# Substitutions in a nanobody designed against pyroglutamyl-peptidase I

The starting design is a nanobody that sits against loops and a neighboring helix of pyroglutamyl-peptidase I from Trichosporonaceae. All structures and outcomes here are computed, so the effects on binding, however reasonable, remain unmeasured predictions.

Target sequence: MILITGFEPFGGETENPSRLSARLAVENLNREGVSAAFLEVPVVFARAGPAVIDKAASVRADVVVCVGVAGDRKLISLERTAYNVKRGRIPDNDGAKPDGEIILPGPNTLTTRLPVSKALDAIKAAGIPVEISDDAGRYVCNTLLYTVVAQLPEETPAGFVHVPQASEVSIEKQAEALQIVAMLALEQVKAQTLG

Starting nanobody: QVQLQESGGGLVQAGDSLRLSCTTSGSTFSGYIMGWFRQAPGEEREFGASITSNGRAFYADSVKGRFTISRDNAKNTVYLQMNSLKAEDTAVYYCAAVREGSDYDNPSYFYWGQGTQVTVSS

The two are predicted to dock like this:
């Protein structure tokens, strides 16, 4: 089971490409016979992480790929590093505006559990603009990344992908990249259980 | 509300071992991330170690390999085994707890203990 999440709209926008591309990736995976589920996540520091963790347990997810929009980027960004700090330049959708608080008792940084190096190569080979990033920001996306890496079982690959606006990379190409990430992570899980 | 009580601090020599304990009154540790932070005089509180409800442990680089965090949910206790202590480990050690997950009406809160002094003399 693959869980892919996307965010609700925020900042006065009516849409968020991350929920569109995540939903499409899930639909495509299911069409190809791969069990997958979608979750829309609130842009809320306090609720994003718990929502994903509860859903992952409910569906018994083997892989969790969280997706958010990075409006000023031109590439898909495979986020490698999460920082144990919350900071909002604007309030979240519940009105919280943290300014330097830690997310939870843990190290200053955590590293993604998604296979970002293999995913980078495979997505490039598919002709899709992609990079590895060490700066998911300090807003809800970074909080979600840190939380899922820290709190999901260690054997469950988990991480975060930032997608640009649909004008930079089409929703279809975004979905293809998400499917590549998810399938490589699933292969990693299967390799760990062979013996 | 969760109340945390540290114990086990004291004065020891460099190279010695010490075991800290933190217990809760009024609720169970299940569903909580438990951690240890420390604060030396004139410095900011820094992360030491933490353990999730399912037993996954994290360590600061400065203590990795020397400190071990563990939990006993039946006793509502988290332990910090500190081996090969150095003068730099001298600090007040604080237990911390955060409930894993929250619902809309009950946001996550950090709970802190009162702290226990650990002094390592050379």
């Amino acid at each position: 089971m693959i869980l892919i999440t996307g965010f609700e709209p925020f900042g006065g926008e009516t849409e968020n490409p991350s929920r569109l591309s995540a939903r499409l990736a899930v639909e495509n995976l299911n069409r190809e016979g791969v069990s997958a589920a979608f979750l829309e996540v609130p842009v809320v520091f306090a609720r994003a992480g718990p929502a994903v963790i509860d859903k992952a347990a409910s569906v018994r997810a083997d892989v969790v790929v969280c997706v958010g929009v990075a409006g000023d980027r031109k590439l898909i960004s495979l986020e490698r590093t999460a920082y144990n700090v919350k900071r909002g330049r604007i309030p979240d959708n519940d009105g919280a505006k943290p300014d330097g608080e830690i997310i939870l008792p843990g190290p200053n940084t955590l590293t993604t559990r998604l296979p970002v190096s293999k995913a980078l190569d495979a997505i490039k080979a598919a002709g899709i603009p992609v990079e590895i990033s060490d700066d998911a920001g300090r807003y809800v996306c970074n909080t979600l990344l840190y939380t899922v890496v820290a709190q999901l079982p260690e054997e469950t690959p988990a991480g975060f992908v930032h997608v640009p606006q649909a004008s930079e990379v089409s929703i279809e190409k975004q979905a293809e990249a998400l499917q590549i990430v998810a399938m490589l992570a699933l292969e990693q899980v299967k390799a760990q259980t062979l013996g | 509300q969760v109340q945390l009580q540290e114990s086990g601090g004291g004065l020891v020599q460099a190279g010695d071992s010490l075991r800290l304990s933190c217990t809760t009154s009024g609720s169970t540790f299940s569903g909580y991330i438990m951690g240890w932070f420390r604060q030396a005089p004139g410095e900011e509180r820094e992360f030491g170690a933490s353990i999730t409800s399912n037993g996954r442990a994290f360590y600061a680089d400065s203590v990795k390999g020397r400190f071990t965090i563990s939990r006993d949910n039946a006793k509502n206790t988290v332990y910090l085994q500190m081996n090969s202590l150095k003068a730099e480990d001298t600090a007040v050690y604080y237990c911390a707890a955060v409930r894993e997950g929250s619902d809309y009406d009950n946001p996550s809160y950090f709970y802190w203990g009162q702290g226990t002094q650990v002094t390592v003399s050379s």

Residues are numbered sequentially along each chain, without an antibody numbering scheme. The interface centers on the target's Ile102–Pro107 loop, whose Pro105 meets the binder's Ile33, Phe37, Phe47, Ser50, Val98 and Phe110. The binder's CDR2 also reaches target Val149, Ala150 and Glu154, while CDR3 reaches Arg47 and Gln151.

Each mutant is made from, and compared with, the template, meaning the best design so far. Substitutions are always in the binder.

## 1. Positions 50 and 59

The first mutant has aspartate in place of Ser50 and phenylalanine in place of Tyr59, both in CDR2. Ser50 rests against target Pro105 and hydrogen-bonds to its backbone, while Tyr59 has no consistent contact. By the model, the mutant is less likely to bind. No reliable pose emerges. A carboxylate may be poorly suited to a site beside a backbone carbonyl, although neither substitution is tested alone.

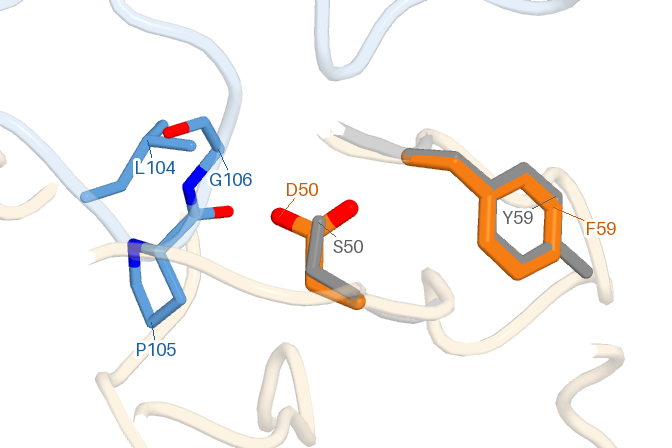
Aspartate 50 and phenylalanine 59 (orange) and the old side chains (gray), overlaid on the template's pose near target Leu104, Pro105 and Gly106 (blue). The close-ups each come from a single predicted structure, whose polar contacts are dashed; the text counts only contacts that most of the models share.

## 2. Positions 56, 98 and 102

This mutant carries isoleucine in place of Arg56, arginine in place of Val98 and tryptophan in place of Ser102. In CDR2, Arg56 hydrogen-bonds to the target's Val149 backbone and contacts Glu154, near the like-charged Arg113. In CDR3, Val98 touches target Pro105 and Ser102 grazes target Pro50. Binding is predicted to be far less likely, and the pose is unresolved. Crowding by the two larger residues could contribute, as could the loss of arginine's hydrogen bond.

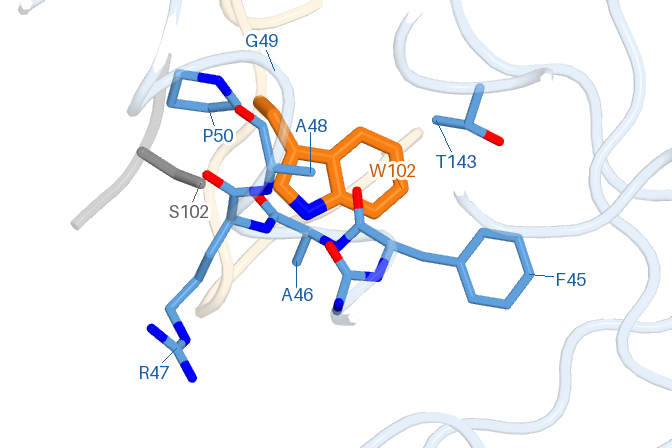
Tryptophan in place of Ser102, overlaid on the template's pose near target Ala46, Arg47 and Pro50.

## 3. Positions 56 and 102

Tyrosine in place of Arg56, which contacts target Val149 and Glu154, accompanies phenylalanine in place of Ser102, at the edge of target Pro50. The model rates this mutant much less likely to bind and cannot place it with confidence. Aromatic rings may be poor replacements for a flexible hydrogen-bond donor and a small polar residue.

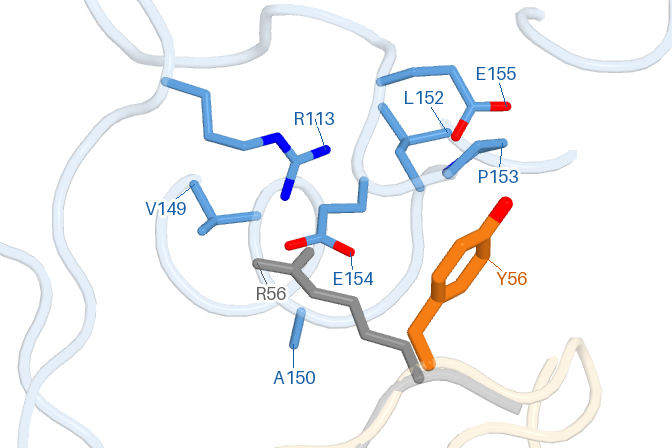
Tyrosine in place of Arg56, with target Arg113, Val149, Ala150 and Glu154.

## 4. Positions 96 and 98

CDR3 receives isoleucine in place of both Ala96, which just reaches target Pro105, and Val98, which lies against it. The predicted likelihood of binding falls sharply, with no dependable pose. Both substitutions add bulk, suggesting that space around the proline is limited.

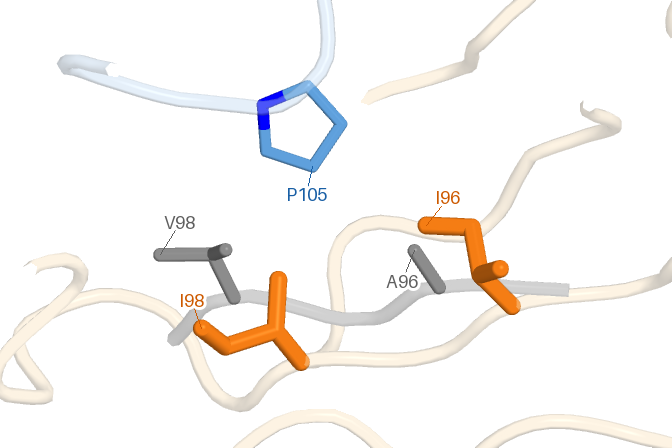
Isoleucine in place of Ala96 and Val98, with target Pro105.

## 5. Positions 58 and 98

Here the substitutions are tyrosine in place of Phe58 and alanine in place of Val98. Phe58, in CDR2, covers target Pro107, Leu110 and Ala150, and Val98 meets Pro105. This mutant is far more likely to bind, by the model, and becomes the template.

Tyr58 keeps the contacts with target Pro107 and Leu110, and Ala98 touches both Leu104 and Pro105. Binder Arg56 gains hydrogen bonds to the target backbone at Ala150 and Leu152, and binder Ser102 gains one to Asp54, while binder Phe47 leaves Pro105. The smaller alanine may let the target loop settle closer, but its contribution cannot be separated from tyrosine's.

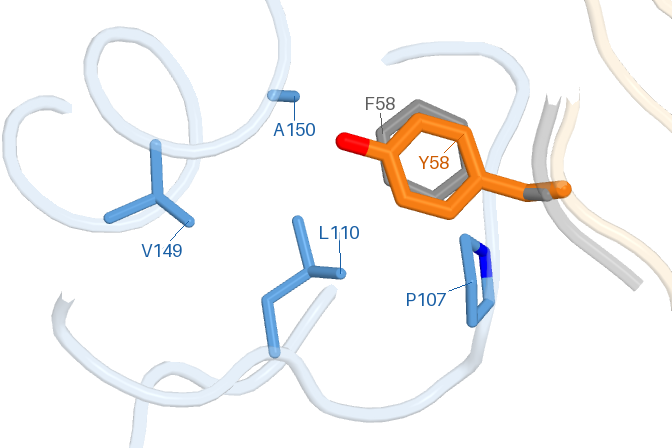
Tyrosine in place of Phe58, with target Pro107, Leu110, Val149 and Ala150.

## 6. Position 50

The sole substitution is histidine in place of Ser50, which contacts target Pro105 and hydrogen-bonds to its backbone. The model makes binding much less likely and finds no convincing pose. An imidazole ring is probably too large here, consistent with the result for the earlier aspartate mutant.

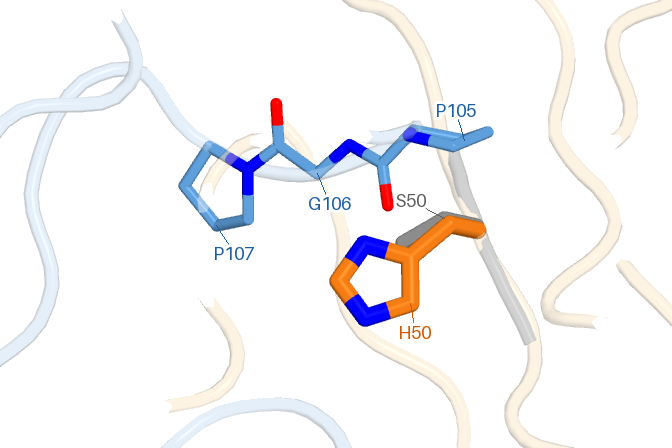
Histidine in place of Ser50, overlaid on the template's pose near target Pro105, Gly106 and Pro107.

## 7. Positions 58, 98 and 109

This mutant has phenylalanine in place of Tyr58, valine in place of Ala98 and serine in place of Tyr109. The first two template residues contact the target's Leu104–Leu110 stretch. Tyr109, in CDR3, touches target Ala46 and hydrogen-bonds to Lys86 and the Ile103 backbone. The mutant is far less likely to bind, by the model, and its placement is uncertain. It undoes both substitutions from mutant 5, which may be explanation enough, so the importance of Tyr109 remains unclear.

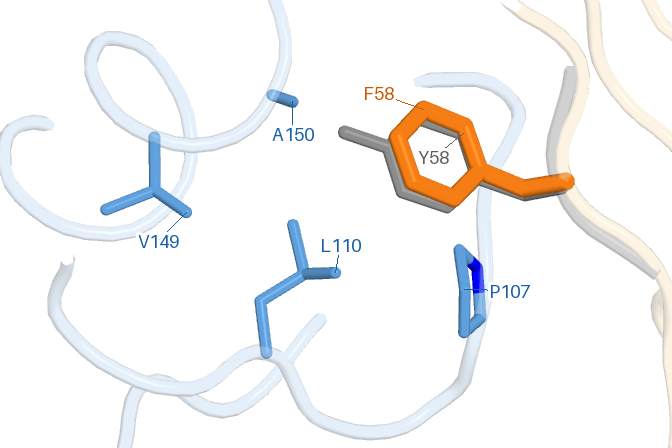
Phenylalanine in place of Tyr58, overlaid on the template's pose near target Pro107, Leu110 and Ala150.

## 8. Position 100

CDR3 takes leucine in place of Glu100, which lies against target Gln151. The model finds the mutant more likely to bind, and it becomes the template.

Leu100 contacts target Pro50 as well as Gln151, and this partly nonpolar surface probably suits leucine better than a charged group. Binder Ile33 gains contact with Gln151, and binder Ser108 now touches Ala46 and hydrogen-bonds to its backbone. In exchange, the binder's Ser102 backbone loses a bond to Asp54, and Tyr109 loses its contacts with Ala46 and Ile103.

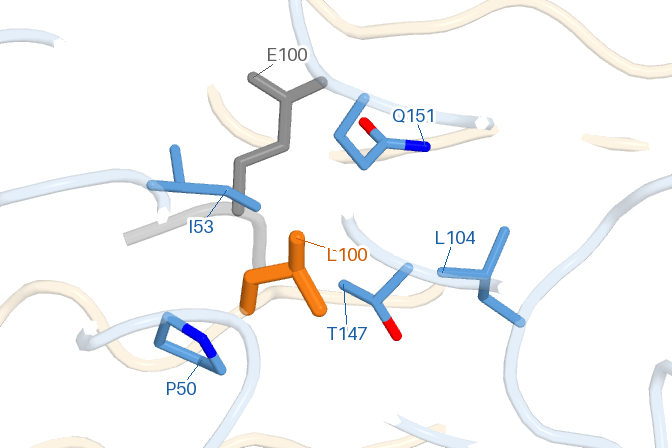
Leucine in place of Glu100, with target Pro50, Ile53, Leu104, Thr147 and Gln151.

## 9. Positions 56 and 110

Leucine is introduced in place of both Arg56, which touches target Glu154 near Arg113, and Phe110, a CDR3 residue covering target Ile102, Leu104 and Pro105. Binding becomes much less likely in the model, which settles on no clear pose. All three mutants lacking Arg56 have fared poorly, hinting that its polar contacts outweigh repulsion from target Arg113, though each carries other changes.

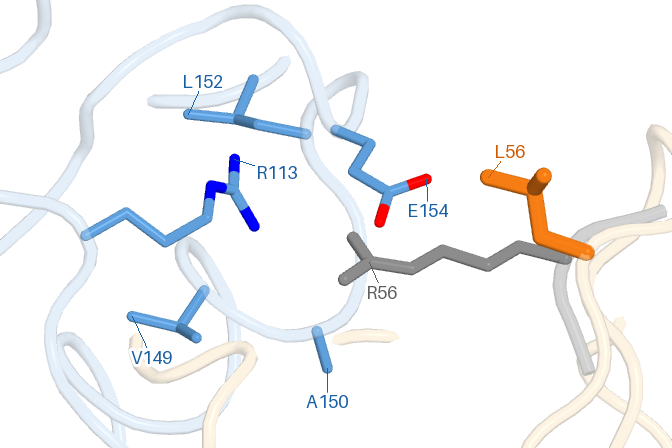
Leucine in place of Arg56, overlaid on the template's pose near target Arg113, Ala150 and Glu154.

## 10. Positions 58 and 100

Isoleucine in place of Tyr58 is paired with threonine in place of Leu100. In this template, Tyr58 contacts target Pro107 and Leu110 and hydrogen-bonds to the Ala150 backbone, while Leu100 spans target Pro50 and Gln151. By the model, the pair leaves the nanobody far less likely to bind.

Ile58 retains only target Pro107, and Thr100 only Gln151. Binder Ala98 loses Pro105 and Ser108 loses Ala46, although binder Ser102 and Tyr109 recover contacts with Asp54 and Ala46, respectively. Both new side chains seem too short to bridge their sites.

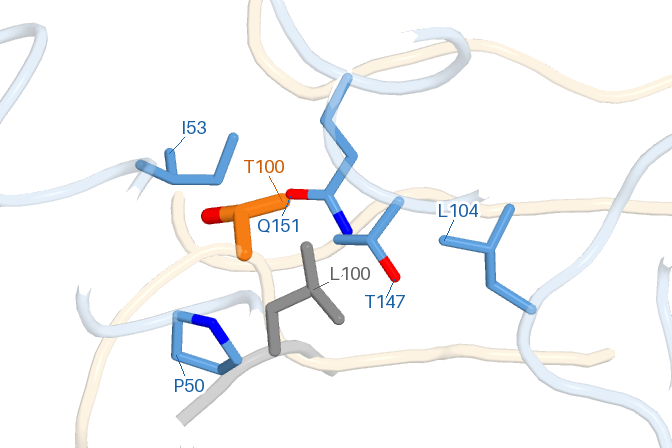
Threonine in place of Leu100, with target Pro50, Thr147 and Gln151.

## 11. Positions 58, 100 and 108

The substitutions are arginine in place of Tyr58 and lysine in place of both Leu100 and Ser108. The old residues contact target Pro107, Leu110 and Ala150; Pro50 and Gln151; and Ala46, respectively. Predicted binding is far less likely, and no trustworthy pose results. Three added positive charges probably fit badly against these uncharged partners.

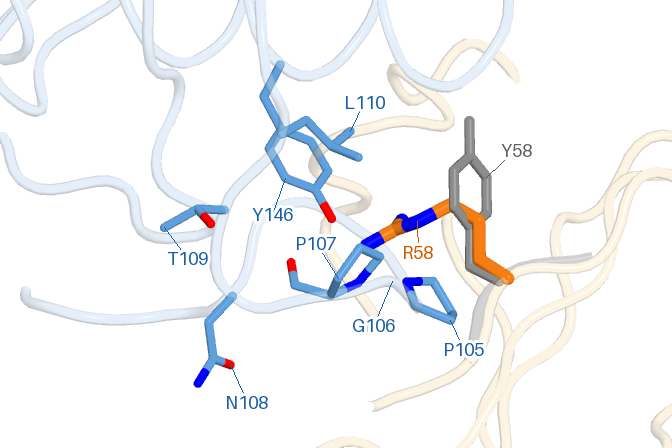
Arginine in place of Tyr58, overlaid on the template's pose near target Pro107, Leu110 and Tyr146.

## 12. Positions 33, 50 and 108

This mutant combines leucine in place of Ile33, aspartate in place of Ser50 and valine in place of Ser108. Ile33, in CDR1, touches target Pro105 and Gln151, and the serines hydrogen-bond to the target backbone at Pro105 and Ala46. The model judges it much less likely to bind and leaves the pose undetermined. Losing both hydroxyls may matter, and aspartate 50 has already appeared in a less favored mutant.

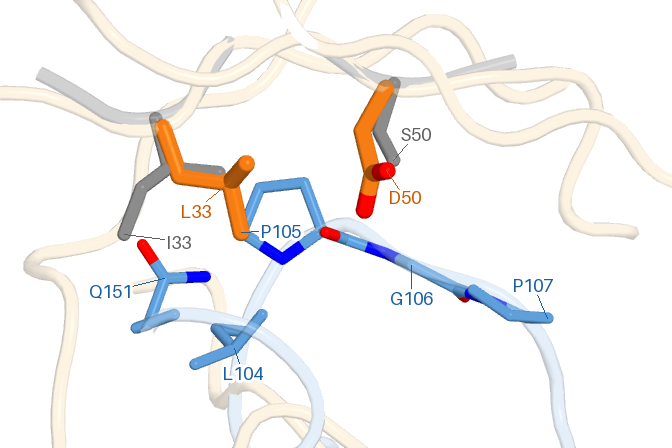
Aspartate in place of Ser50 and leucine in place of Ile33, overlaid on the template's pose near target Pro105 and Gln151.

## 13. Positions 52, 56 and 100

Alanine in place of Thr52 joins serine in place of Arg56 and threonine in place of Leu100. Thr52, in CDR2, brushes target Ala150 and Gln151, Arg56 meets Glu154, and Leu100 meets Pro50 and Gln151. The modelled chance of binding drops steeply, without a well-defined pose. Shortening all three side chains may leave too little contact around the end of the target helix.

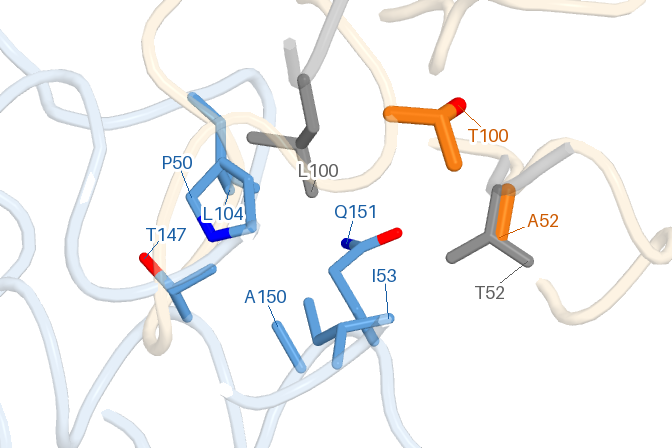
Threonine in place of Leu100 and alanine in place of Thr52, overlaid on the template's pose near target Pro50, Ala150 and Gln151.

## 14. Position 106

This mutant has valine in place of Asn106, a CDR3 residue with no persistent target contact. It is less likely to bind, by the model. Valine makes no persistent contact either, so the contacts do not explain the result. An effect on the shape of CDR3 is possible.

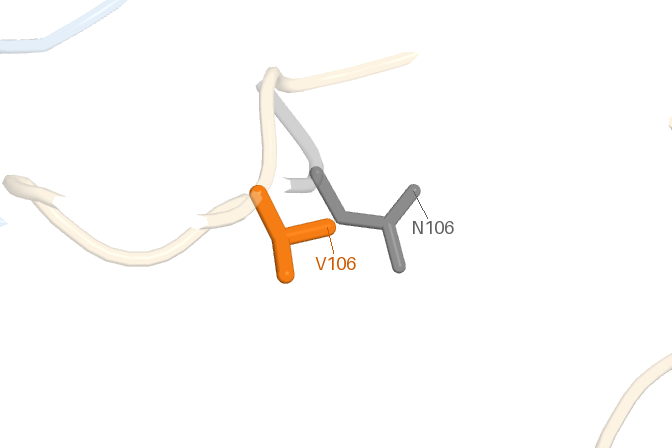
Valine in place of Asn106, with no target residue close enough to be drawn.

## 15. Position 100

The substitution is phenylalanine in place of Leu100, which contacts target Pro50 and Gln151. The model considers this mutant far less likely to bind. Phe100 keeps both contacts and adds target Leu104 and Thr147, while binder Ser108 no longer nestles against Ala46. The ring may displace CDR3, and touching more residues need not mean a better fit.

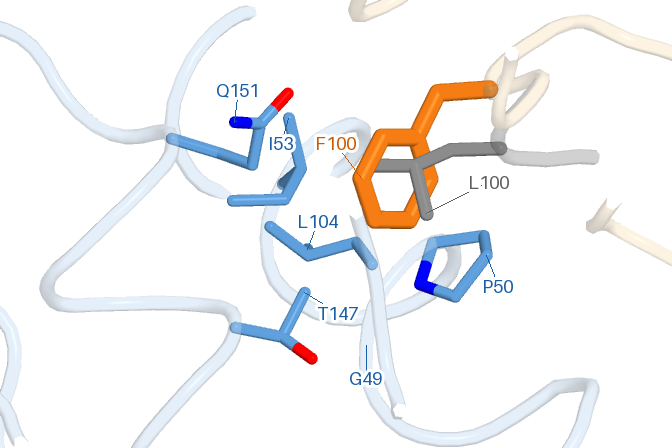
Phenylalanine in place of Leu100, with target Pro50, Leu104, Thr147 and Gln151.

## 16. Positions 102 and 110

CDR3 receives proline in place of Ser102, which lightly touches target Asp54, and asparagine in place of Phe110, which covers target Ile102, Leu104 and Pro105. Binding is much less likely, by the model, and no credible pose is found. Proline may distort the binder's loop, and asparagine brings a polar amide to a hydrophobic patch.

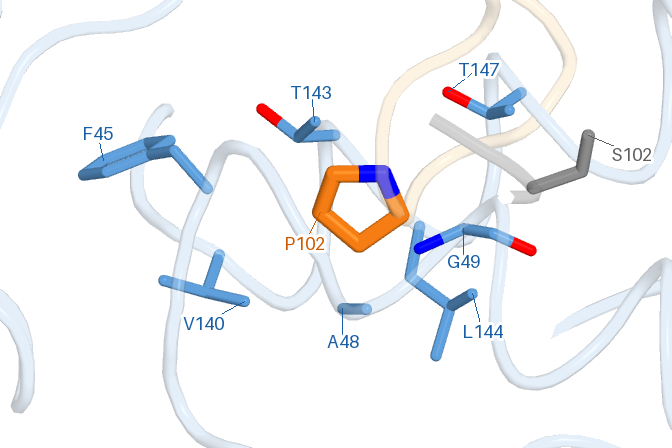
Proline in place of Ser102, overlaid on the template's pose near target Phe45, Gly49 and Thr147.

## 17. Positions 33, 52 and 110

This mutant carries valine in place of Ile33, asparagine in place of Thr52 and leucine in place of Phe110. Ile33 contacts target Pro105 and Gln151, Thr52 skims Ala150 and Gln151, and Phe110 covers target Ile102, Leu104 and Pro105. The model rates the mutant more likely to bind, making it the template.

Val33 keeps target Pro105, and binder Leu110 keeps target Ile102 and Pro105. Asn52 forms a hydrogen bond to the Ala150 backbone, a plausible but unisolated source of the gain. Leucine 110 is tolerated here, which points toward the loss of Arg56 as the difficulty in mutant 9.

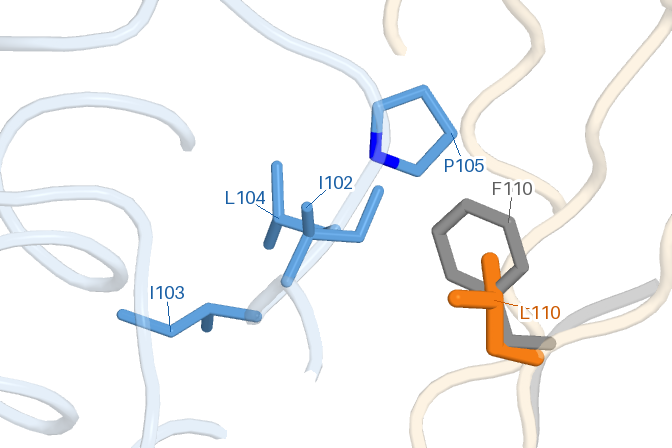
Leucine in place of Phe110, with target Ile102, Ile103, Leu104 and Pro105.

## 18. Positions 58 and 97

Lysine in place of Tyr58 accompanies tyrosine in place of Ala97. Tyr58 contacts target Pro107 and Leu110 and bonds to the Ala150 backbone, while Ala97, in CDR3, only just reaches Pro105. By the model, this mutant is far less likely to bind, and its pose is unreliable. Lysine probably cannot reproduce the ring's packing, and the new tyrosine may crowd the base of CDR3.

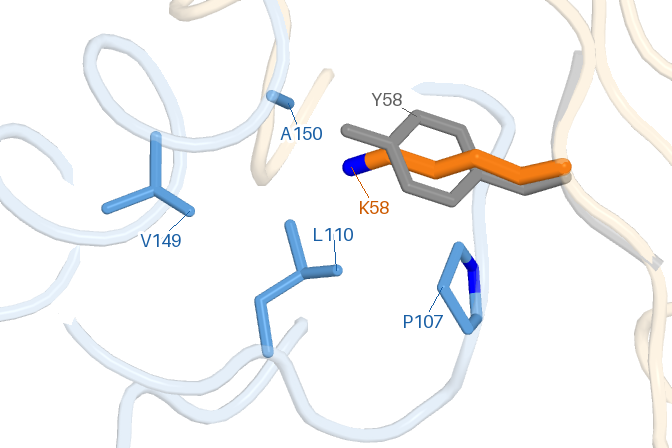
Lysine in place of Tyr58, overlaid on the template's pose near target Pro107, Leu110 and Ala150.

## The best design and what the target favors

Mutant 17 is the best design. It is far more likely to bind than the starting nanobody, by the model, and its interface is predicted with confidence. It carries Val33, Asn52, Tyr58, Ala98, Leu100 and Leu110.

Final sequence: QVQLQESGGGLVQAGDSLRLSCTTSGSTFSGYVMGWFRQAPGEEREFGASINSNGRAYYADSVKGRFTISRDNAKNTVYLQMNSLKAEDTAVYYCAAARLGSDYDNPSYLYWGQGTQVTVSS

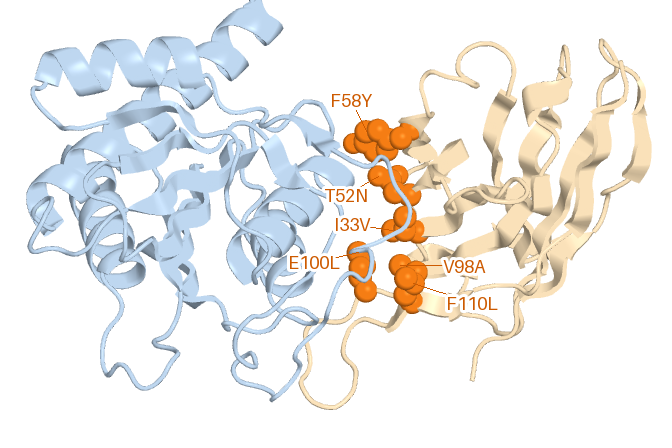
The final complex, with the target pale blue, the binder pale orange and side chains that differ from the start as orange spheres.

The predictions favor a close, mostly nonpolar fit around the target's Ile102–Pro107 loop. Small residues at binder positions 33, 50 and 98 meet Pro105, supported by hydrophobic Leu110 and the framework's Phe37, Phe47 and Trp112. Binder position 58 appears best served by tyrosine, which combines ring packing with a hydrogen bond.

Elsewhere, the favored design supplies hydrogen-bond donors: binder Asn52, Arg56 and Tyr58 to the target backbone at Ala150, Arg56 also to Leu152, Ser102 to Asp54 and Ser108 to Ala46. Against target Pro50 and Gln151, binder position 100 favors a medium-sized aliphatic residue, with leucine preferred to both glutamate and phenylalanine.

The predictions argue against added bulk near target Pro105 and an aromatic ring at binder position 100. More tentatively, since these changes come only in combinations, they discourage charges at binder positions 50 and 58, replacement of Arg56, and loss of the small polar residues at 102 and 108.